Nanobody mutations against the copper chaperone CopZ

The target is the copper chaperone CopZ from Polynucleobacter, possibly a single domain of it: MKKMIFALALSAISVQAFATTTMSLTVNGLVCAFCAQGIEKRMKALPETAAVTVDLKKKLVLVQAKEGKTLNEKLIKEEIVDSGFEVVSASLIQKSIAEINK

The starting binder is a nanobody, numbered sequentially along its chain: EVQLVESGGGLVQPGGSLRLSCAASGRDFSKLYMGWFRQAPGKGRELVASISQSGRRTYYPDSVEGRFTISRDNAKRMVYLQMNSLRAEDTAVYYCAAVYISSDGDGSEYWGQGTQVTVSS

A model of the two together, with the target as the first chain:
Amino acid sequence: MKKMIFALALSAISVQAFATTTMSLTVNGLVCAFCAQGIEKRMKALPETAAVTVDLKKKLVLVQAKEGKTLNEKLIKEEIVDSGFEVVSASLIQKSIAEINK
Amino acid sequence: EVQLVESGGGLVQPGGSLRLSCAASGRDFSKLYMGWFRQAPGKGRELVASISQSGRRTYYPDSVEGRFTISRDNAKRMVYLQMNSLRAEDTAVYYCAAVYISSDGDGSEYWGQGTQVTVSS
Repeated sequence: MKKMIFALALSAISVQAFATTTMSLTVNGLVCAFCAQGIEKRMKALPETAAVTVDLKKKLVLVQAKEGKTLNEKLIKEEIVDSGFEVVSASLIQKSIAEINK
Repeated sequence: EVQLVESGGGLVQPGGSLRLSCAASGRDFSKLYMGWFRQAPGKGRELVASISQSGRRTYYPDSVEGRFTISRDNAKRMVYLQMNSLRAEDTAVYYCAAVYISSDGDGSEYWGQGTQVTVSS
């Protein structure tokens, strides 16, 4: 009975196992390498970002969250649009960038 | 098609300043993503500044940040690169570049012929 609080704590720890989250955005206009550098710098500047990858061939921007952080989809989309590109779609993937690219 | 013509290059002493200009013609200038590249002898081409179509976002690599400023004047169809505190390492041919992004998300790249910047004592 004194361990009832401990069981709830274990459930909270299990929820935190989702911390590896990557936002995958399909972005129109990713046609050149120098376009990617601006996006990468802006996404890395967000406090929640652990890593960023821009895939020019697939027209994808991948933004991986720091453990325990939630990505701000509205802000990420705004930064991409303000950089001169169009966001076609966005989705969350429960994998690291390395796992997505493998 | 888009035509890009650079001007403003020349010889300058270390610590000096130059302003490069790029005149664009052809397609709607307000839809061009613009940038400046440089290429020193024996080196690859390096991005030194870019500016979004609206001018709301710019990018600089660390090597020039704080010294170079890109700007655009959409009414005049001009892009500028203000280069301050110039160093010998900034000696290169500077190229204006543009990307036109179609509604389908495809892009066309355009390049100027280049303008020489030489920084020497």

All structures and binding effects here are computed predictions, not experimental measurements.

The first candidate mutates binder Tyr59 to Asp, Ile101 to Val and Gly105 to Leu. Tyr59, in CDR2, hydrogen-bonds to target Gln37 and lies against Gly38 and Lys41. In CDR3, Ile101 contacts target Gly29 and Phe85, while Gly105 grazes Asn28, Gly29, Val31 and Lys59. Predicted binding is weaker than for the starting design, and no reliable pose emerges. Smaller side chains at 59 and 101 may cover too little surface, though the effects cannot be separated.

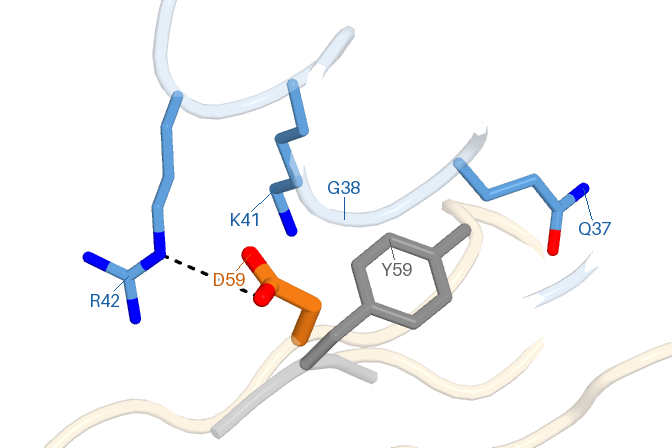
Binder Tyr59 to Asp, with the old side chain in gray, the new one in orange and target Gln37, Gly38, Lys41 and Arg42 in blue. Each close-up shows one of several predicted models, with close polar atoms joined by dashes; some don't hold up in repeat predictions, and the text doesn't count them.

The next candidate mutates Arg57 to Val and Gly105 to Asp. Arg57, in CDR2, forms salt bridges with target Glu79 and Asp82 and touches Ser83 and the like-charged Arg42; Gly105 only skims the target. The pair is predicted to be neutral, so the start remains the running best. Val57 still touches target Arg42, Asp82 and Ser83 but forms no salt bridge, and binder Tyr59 and Ile101 lose some contacts. Asp105 may compensate by pairing with target Lys59 and hydrogen-bonding to the Gly29 backbone.

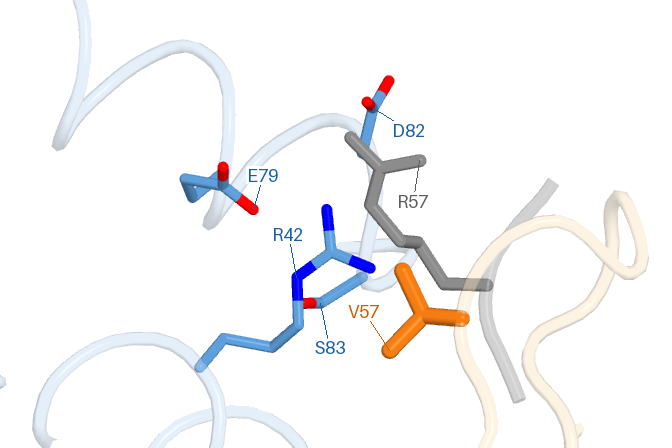
Binder Arg57 to Val, with target Arg42, Glu79, Asp82 and Ser83.

Arg57 to Gln is then combined with Asp106 to Asn, replacing the partner of target Glu79 and Asp82 and a CDR3 residue that brushes target Val31. This candidate scores below the running best. Its placement is uncertain, and since both mutations remove a charge, either could be responsible.

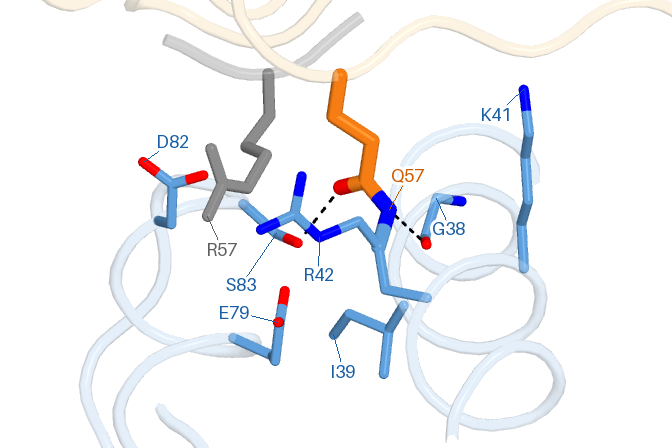
Binder Arg57 to Gln, with nearby target residues including Arg42, Glu79, Asp82 and Ser83.

Arg56 to Glu, Val99 to Ile and Asp106 to Met come next. Arg56, in CDR2, forms a salt bridge with target Asp82. Val99, in CDR3, rests against target Cys32 and Phe34, and Asp106 is at the edge of Val31. Predicted binding is much weaker, with no dependable pose. Glu56 could be repelled by the target aspartate, but the CDR3 mutations may also contribute.

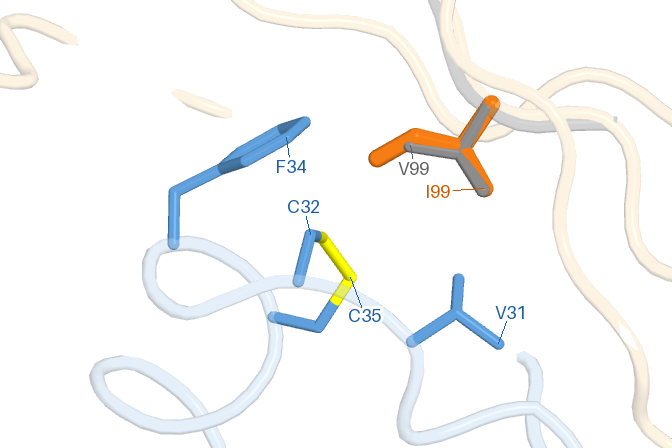
Binder Val99 to Ile, laid onto the earlier design's pose, with target Val31, Cys32, Phe34 and Cys35.

Another candidate mutates Thr58 to His, Val99 to Ala and Gly107 to Phe. Thr58 has a backbone hydrogen bond with target Arg42, Val99 meets Cys32 and Phe34, and Gly107 grazes Val31. The combination is predicted to be strongly deleterious, and the binder cannot be placed with confidence. Alanine might underfill the hydrophobic contact, or phenylalanine might crowd the loop.

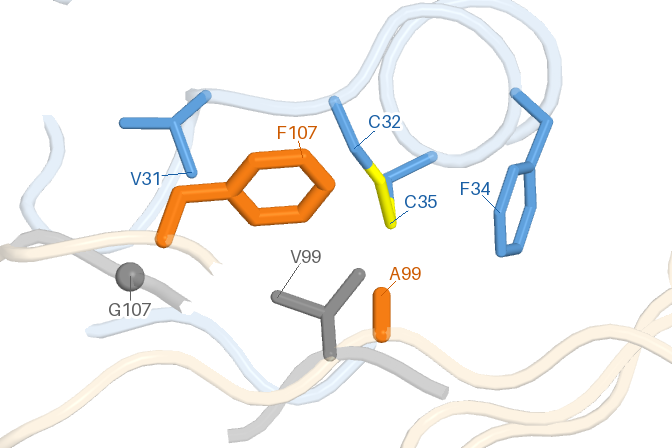
Binder Val99 to Ala and Gly107 to Phe, with target Val31, Cys32, Phe34 and Cys35.

Arg57 to Lys is paired with Ile101 to Trp. The arginine bridges target Glu79 and Asp82, and the isoleucine lies against Gly29 and Phe85. The candidate scores far below the running best and has no settled pose. Lysine keeps the charge but lacks arginine's broad hydrogen-bonding group, while tryptophan may be too bulky for this site.

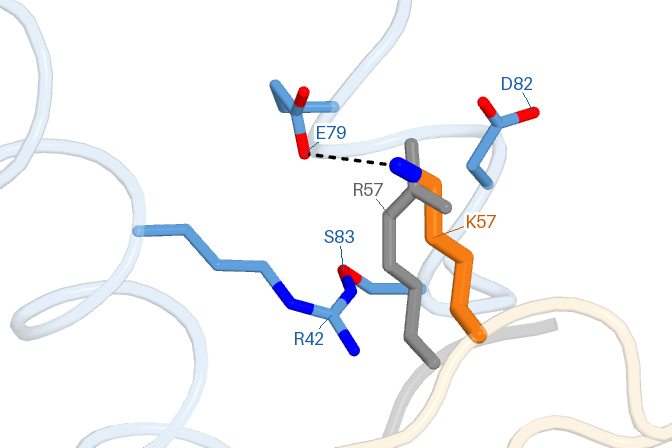
Binder Arg57 to Lys, with target Arg42, Glu79, Asp82 and Ser83.

Gln53 to Ala is tested alone. This CDR2 glutamine lies against target Gly84 and hydrogen-bonds to its backbone. The mutant is predicted to bind more weakly, and its pose is unreliable. A methyl group can neither reach as far nor form a hydrogen bond, which suggests that the glutamine helps position the loop.

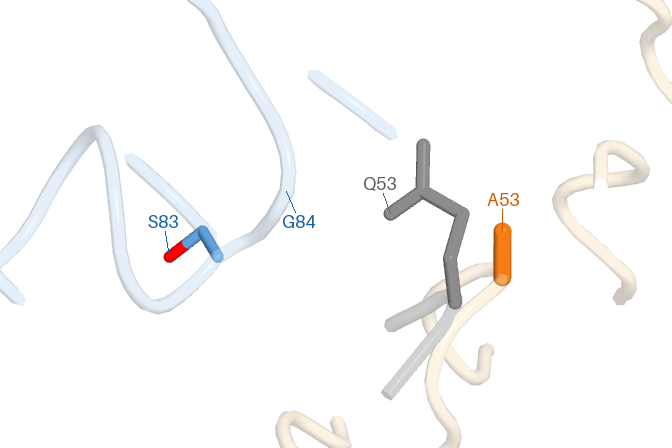
Binder Gln53 to Ala, with target Ser83 and Gly84.

The next mutations are Ser30 to Asp and Tyr33 to Phe in CDR1, and Glu109 to Tyr in CDR3. Ser30 has no persistent target contact, Tyr33 sits against target Phe34, Cys35 and Phe85, and Glu109 just reaches Cys32. Predicted binding is stronger, and all three are carried into the new running best. Asp30 stays clear of the target, and Phe33 keeps target Phe34 and Cys35 but loses Phe85. Tyr109 contacts target Cys32 and hydrogen-bonds to the Val31 backbone, while binder Tyr59 loses its hydrogen bond to Gln37. Less polar side chains may suit this hydrophobic patch, though no single mutation can be credited.

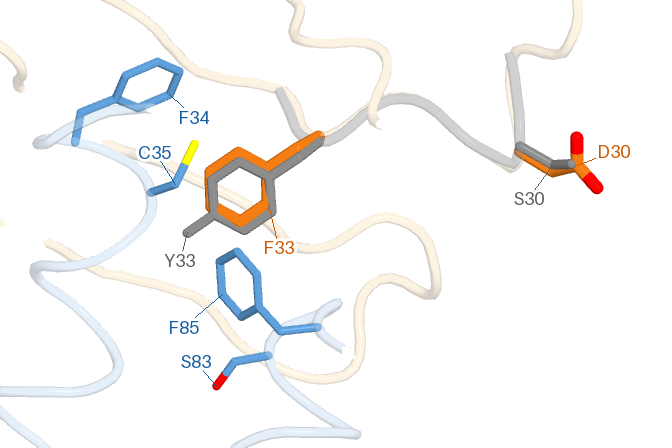
Binder Tyr33 to Phe and Ser30 to Asp, with target Phe34, Cys35, Ser83 and Phe85.

On this background, Phe33 to Tyr is combined with Arg56 to Gly. Phe33 touches target Phe34 and Cys35, and Arg56 lies against Asp82 in a salt bridge. Together they are predicted to be deleterious. Tyr33 regains target Phe85, but Gly56 makes no lasting contact. The missing salt bridge is a plausible cause, although the restored hydroxyl could also carry a cost.

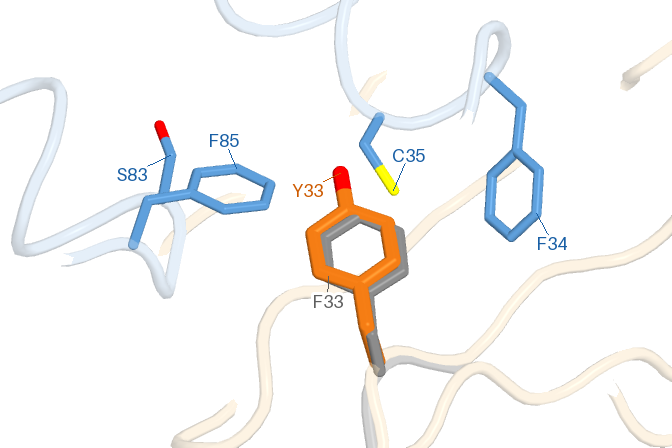
Binder Phe33 to Tyr, with target Phe34, Cys35, Ser83 and Phe85.

Gln53 to Leu, Tyr59 to Glu and Tyr109 to Trp follow. Gln53 hydrogen-bonds to the target Gly84 backbone, Tyr59 covers Gln37, Gly38 and Lys41, and Tyr109 engages Val31 and Cys32. The candidate is predicted to bind far more weakly, with no trustworthy pose. Leucine, like alanine, offers no side-chain hydrogen bond, and glutamate lacks tyrosine's flat face; these losses may add up.

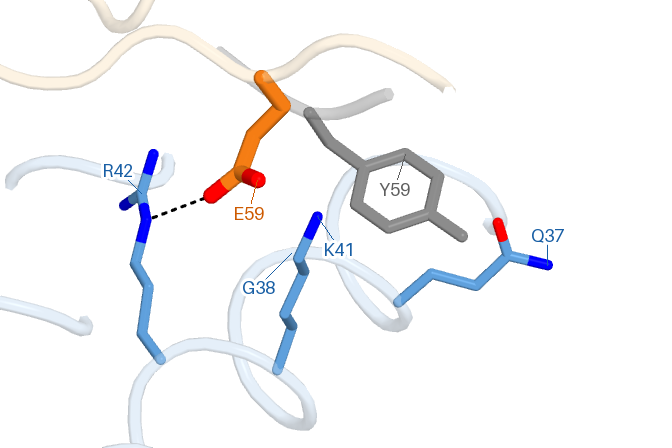
Binder Tyr59 to Glu, with target Gln37, Gly38, Lys41 and Arg42.

Tyr100 to Ile mutates a CDR3 residue that has no regular contact with the target. It scores above the running best and is kept. Ile100 only brushes target Val31, and binder Tyr109 loses its hydrogen bond to that residue's backbone. The contacts do not explain the gain, which might come from a change in loop shape.

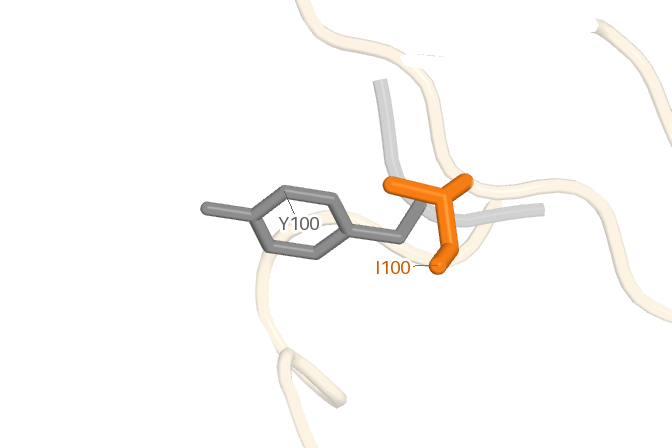
Binder Tyr100 to Ile, with no target residue close enough to be drawn.

Ser102 to Gly and Ser108 to Tyr also mutate CDR3 residues without persistent target contacts. Here predicted binding is weaker. Neither new residue engages the target, and binder Arg56 no longer lies closely against target Asp82. Any effect is probably indirect, perhaps through the loop's flexibility or conformation.

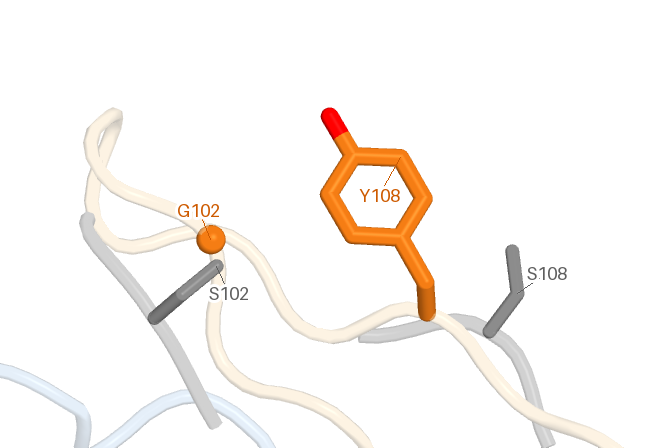
Binder Ser102 to Gly and Ser108 to Tyr, with no target residue close enough to be drawn.

Ser108 to Tyr is then made alone, at a serine that stays clear of the target. It is predicted to be deleterious. The tyrosine gains no steady contact, so the interface offers no explanation, but this mutation evidently carries a cost even without Gly102.

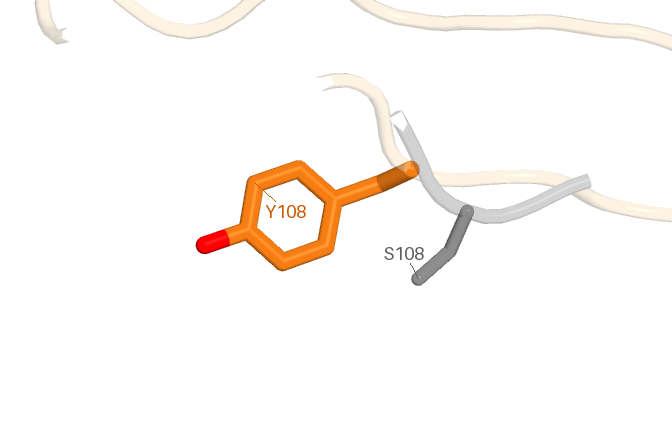
Binder Ser108 to Tyr, with the old binder laid onto the new pose and no target residue close enough to be drawn.

The following candidate mutates Ile101 to Leu and Tyr109 to Ile. Ile101 touches target Gly29 and Phe85, and Tyr109 now lies against Cys32 and Phe34. It is predicted to bind more tightly and becomes the running best. Leu101 keeps both contacts and adds target Cys35, Ile109 retains only Phe34, and binder Ser103 comes against target Asn28. Leucine's different branching may fit the hydrophobic surface better, although the gain belongs to the pair.

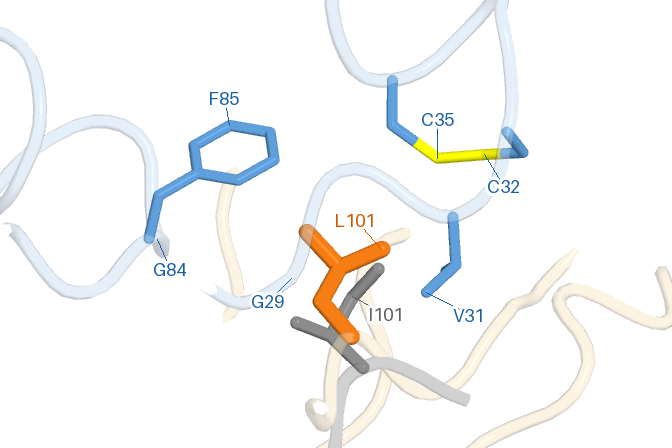
Binder Ile101 to Leu, with nearby target residues including Gly29, Cys35 and Phe85.

Arg56 to His, Tyr59 to Leu and Gly107 to Tyr are made together. Arg56 pairs with target Asp82, Tyr59 spans Gln37, Gly38 and Lys41, and Gly107 skims Val31 and Cys32. The candidate scores far below the running best, and its pose is uncertain. A mostly uncharged histidine, a lost aromatic ring or new bulk at the glycine could each be responsible.

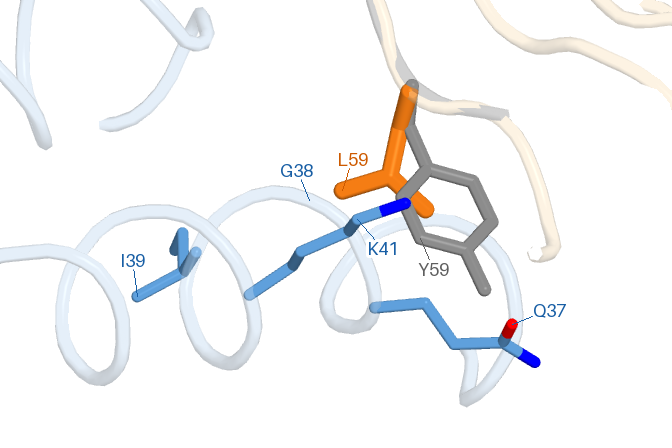
Binder Tyr59 to Leu, laid onto the earlier design's pose, with target Gln37, Gly38, Ile39 and Lys41.

Asp106 to Val replaces a residue in only glancing contact with target Val31. Predicted binding is much weaker. Val106 makes the same marginal contact, while binder Val99 loses target Cys32. The aspartate may help shape CDR3, which would also fit the poorer candidates containing Asn or Met here, but the contacts alone do not account for so large a drop.

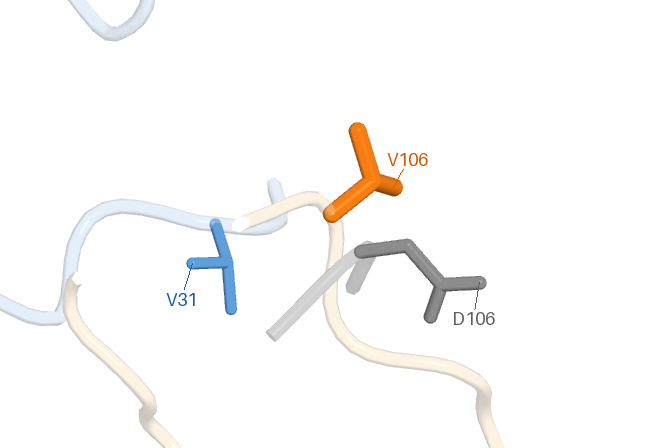
Binder Asp106 to Val, with target Val31.

Arg57 to His mutates the residue that forms salt bridges with target Glu79 and Asp82 beside Arg42. This mutant is predicted to bind far more weakly. His57 hydrogen-bonds to target Arg42 and Glu79 and touches Asp82 and Ser83, but the salt bridges are gone and binder Arg56 sits less closely against Asp82. Hydrogen bonds seem a poor substitute for the ion pairs. Val57 also lacked them, but it came with Asp105, which may have offset the loss.

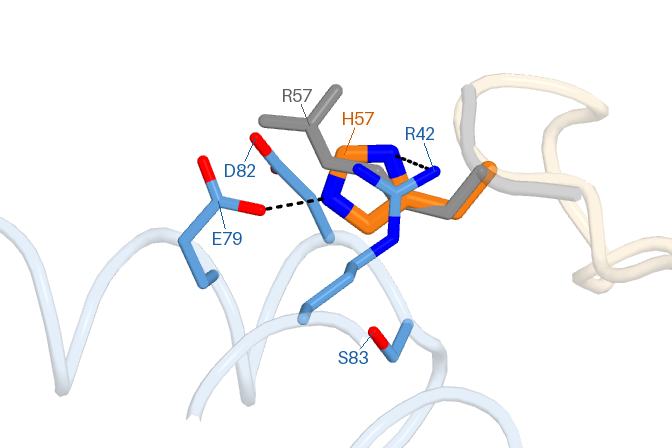
Binder Arg57 to His, with target Arg42, Glu79, Asp82 and Ser83.

Phe33 to Tyr is next paired with Ser52 to Arg. Phe33 rests on target Phe34 and Cys35, while Ser52, in CDR2, touches Ser83 and hydrogen-bonds to the Asp82 backbone. The pair is predicted to be strongly deleterious and gives no reliable pose. Tyr33 was accommodated in earlier complexes, so crowding by the long arginine is the likelier cause, though it is not tested alone.

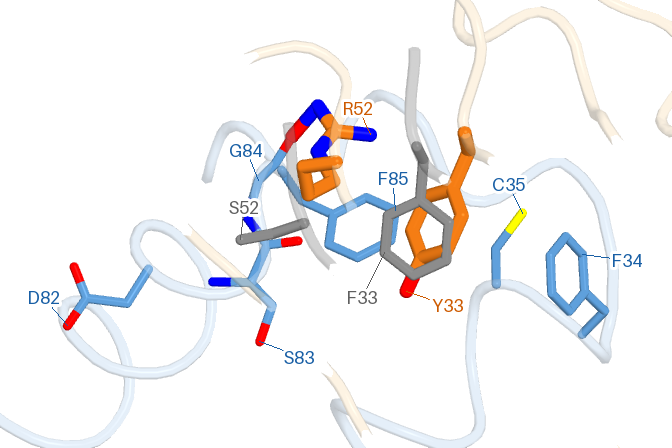
Binder Phe33 to Tyr and Ser52 to Arg, with nearby target residues including Phe34, Cys35, Asp82 and Ser83.

The best design overall carries Ser30 to Asp, Tyr33 to Phe, Tyr100 to Ile, Ile101 to Leu and Glu109 to Ile. It scores far above the start, and its interface is predicted with confidence: EVQLVESGGGLVQPGGSLRLSCAASGRDFDKLFMGWFRQAPGKGRELVASISQSGRRTYYPDSVEGRFTISRDNAKRMVYLQMNSLRAEDTAVYYCAAVILSSDGDGSIYWGQGTQVTVSS

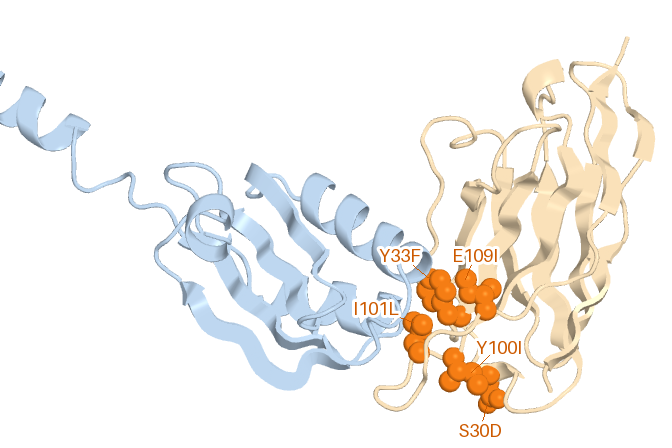
The whole final complex, with the target in pale blue, the binder in pale orange and side chains that differ from the start as orange spheres.

The predictions favor hydrophobic cover over target Cys32, Phe34, Cys35 and Phe85. Binder Phe33, Val99, Leu101 and Ile109 provide it, with framework Phe37 and Leu47 also meeting target Phe34. Medium-sized aliphatic side chains suit the CDR3 positions.

Along the target's polar helices, the predictions favor arginines at binder 56 and 57 for target Asp82 and Glu79, a small Ser52 beside Ser83, and Gln53 for the Gly84 backbone. The aromatic Tyr59 covers target Gln37, Gly38 and Lys41, and that lysine also pairs with binder Asp62 and Glu65 and hydrogen-bonds to the Tyr60 backbone.

The clearest mutations to avoid, each predicted to be deleterious alone, are Gln53 to Ala, Arg57 to His, Asp106 to Val and Ser108 to Tyr. Bulky residues at binder 52, 101 and 107 and replacements for Arg56, Tyr59 or Val99 also appear disfavored, though only on evidence from combinations. CDR3 positions with little or no target contact can shift predicted binding in either direction, so they should not be treated as free to vary.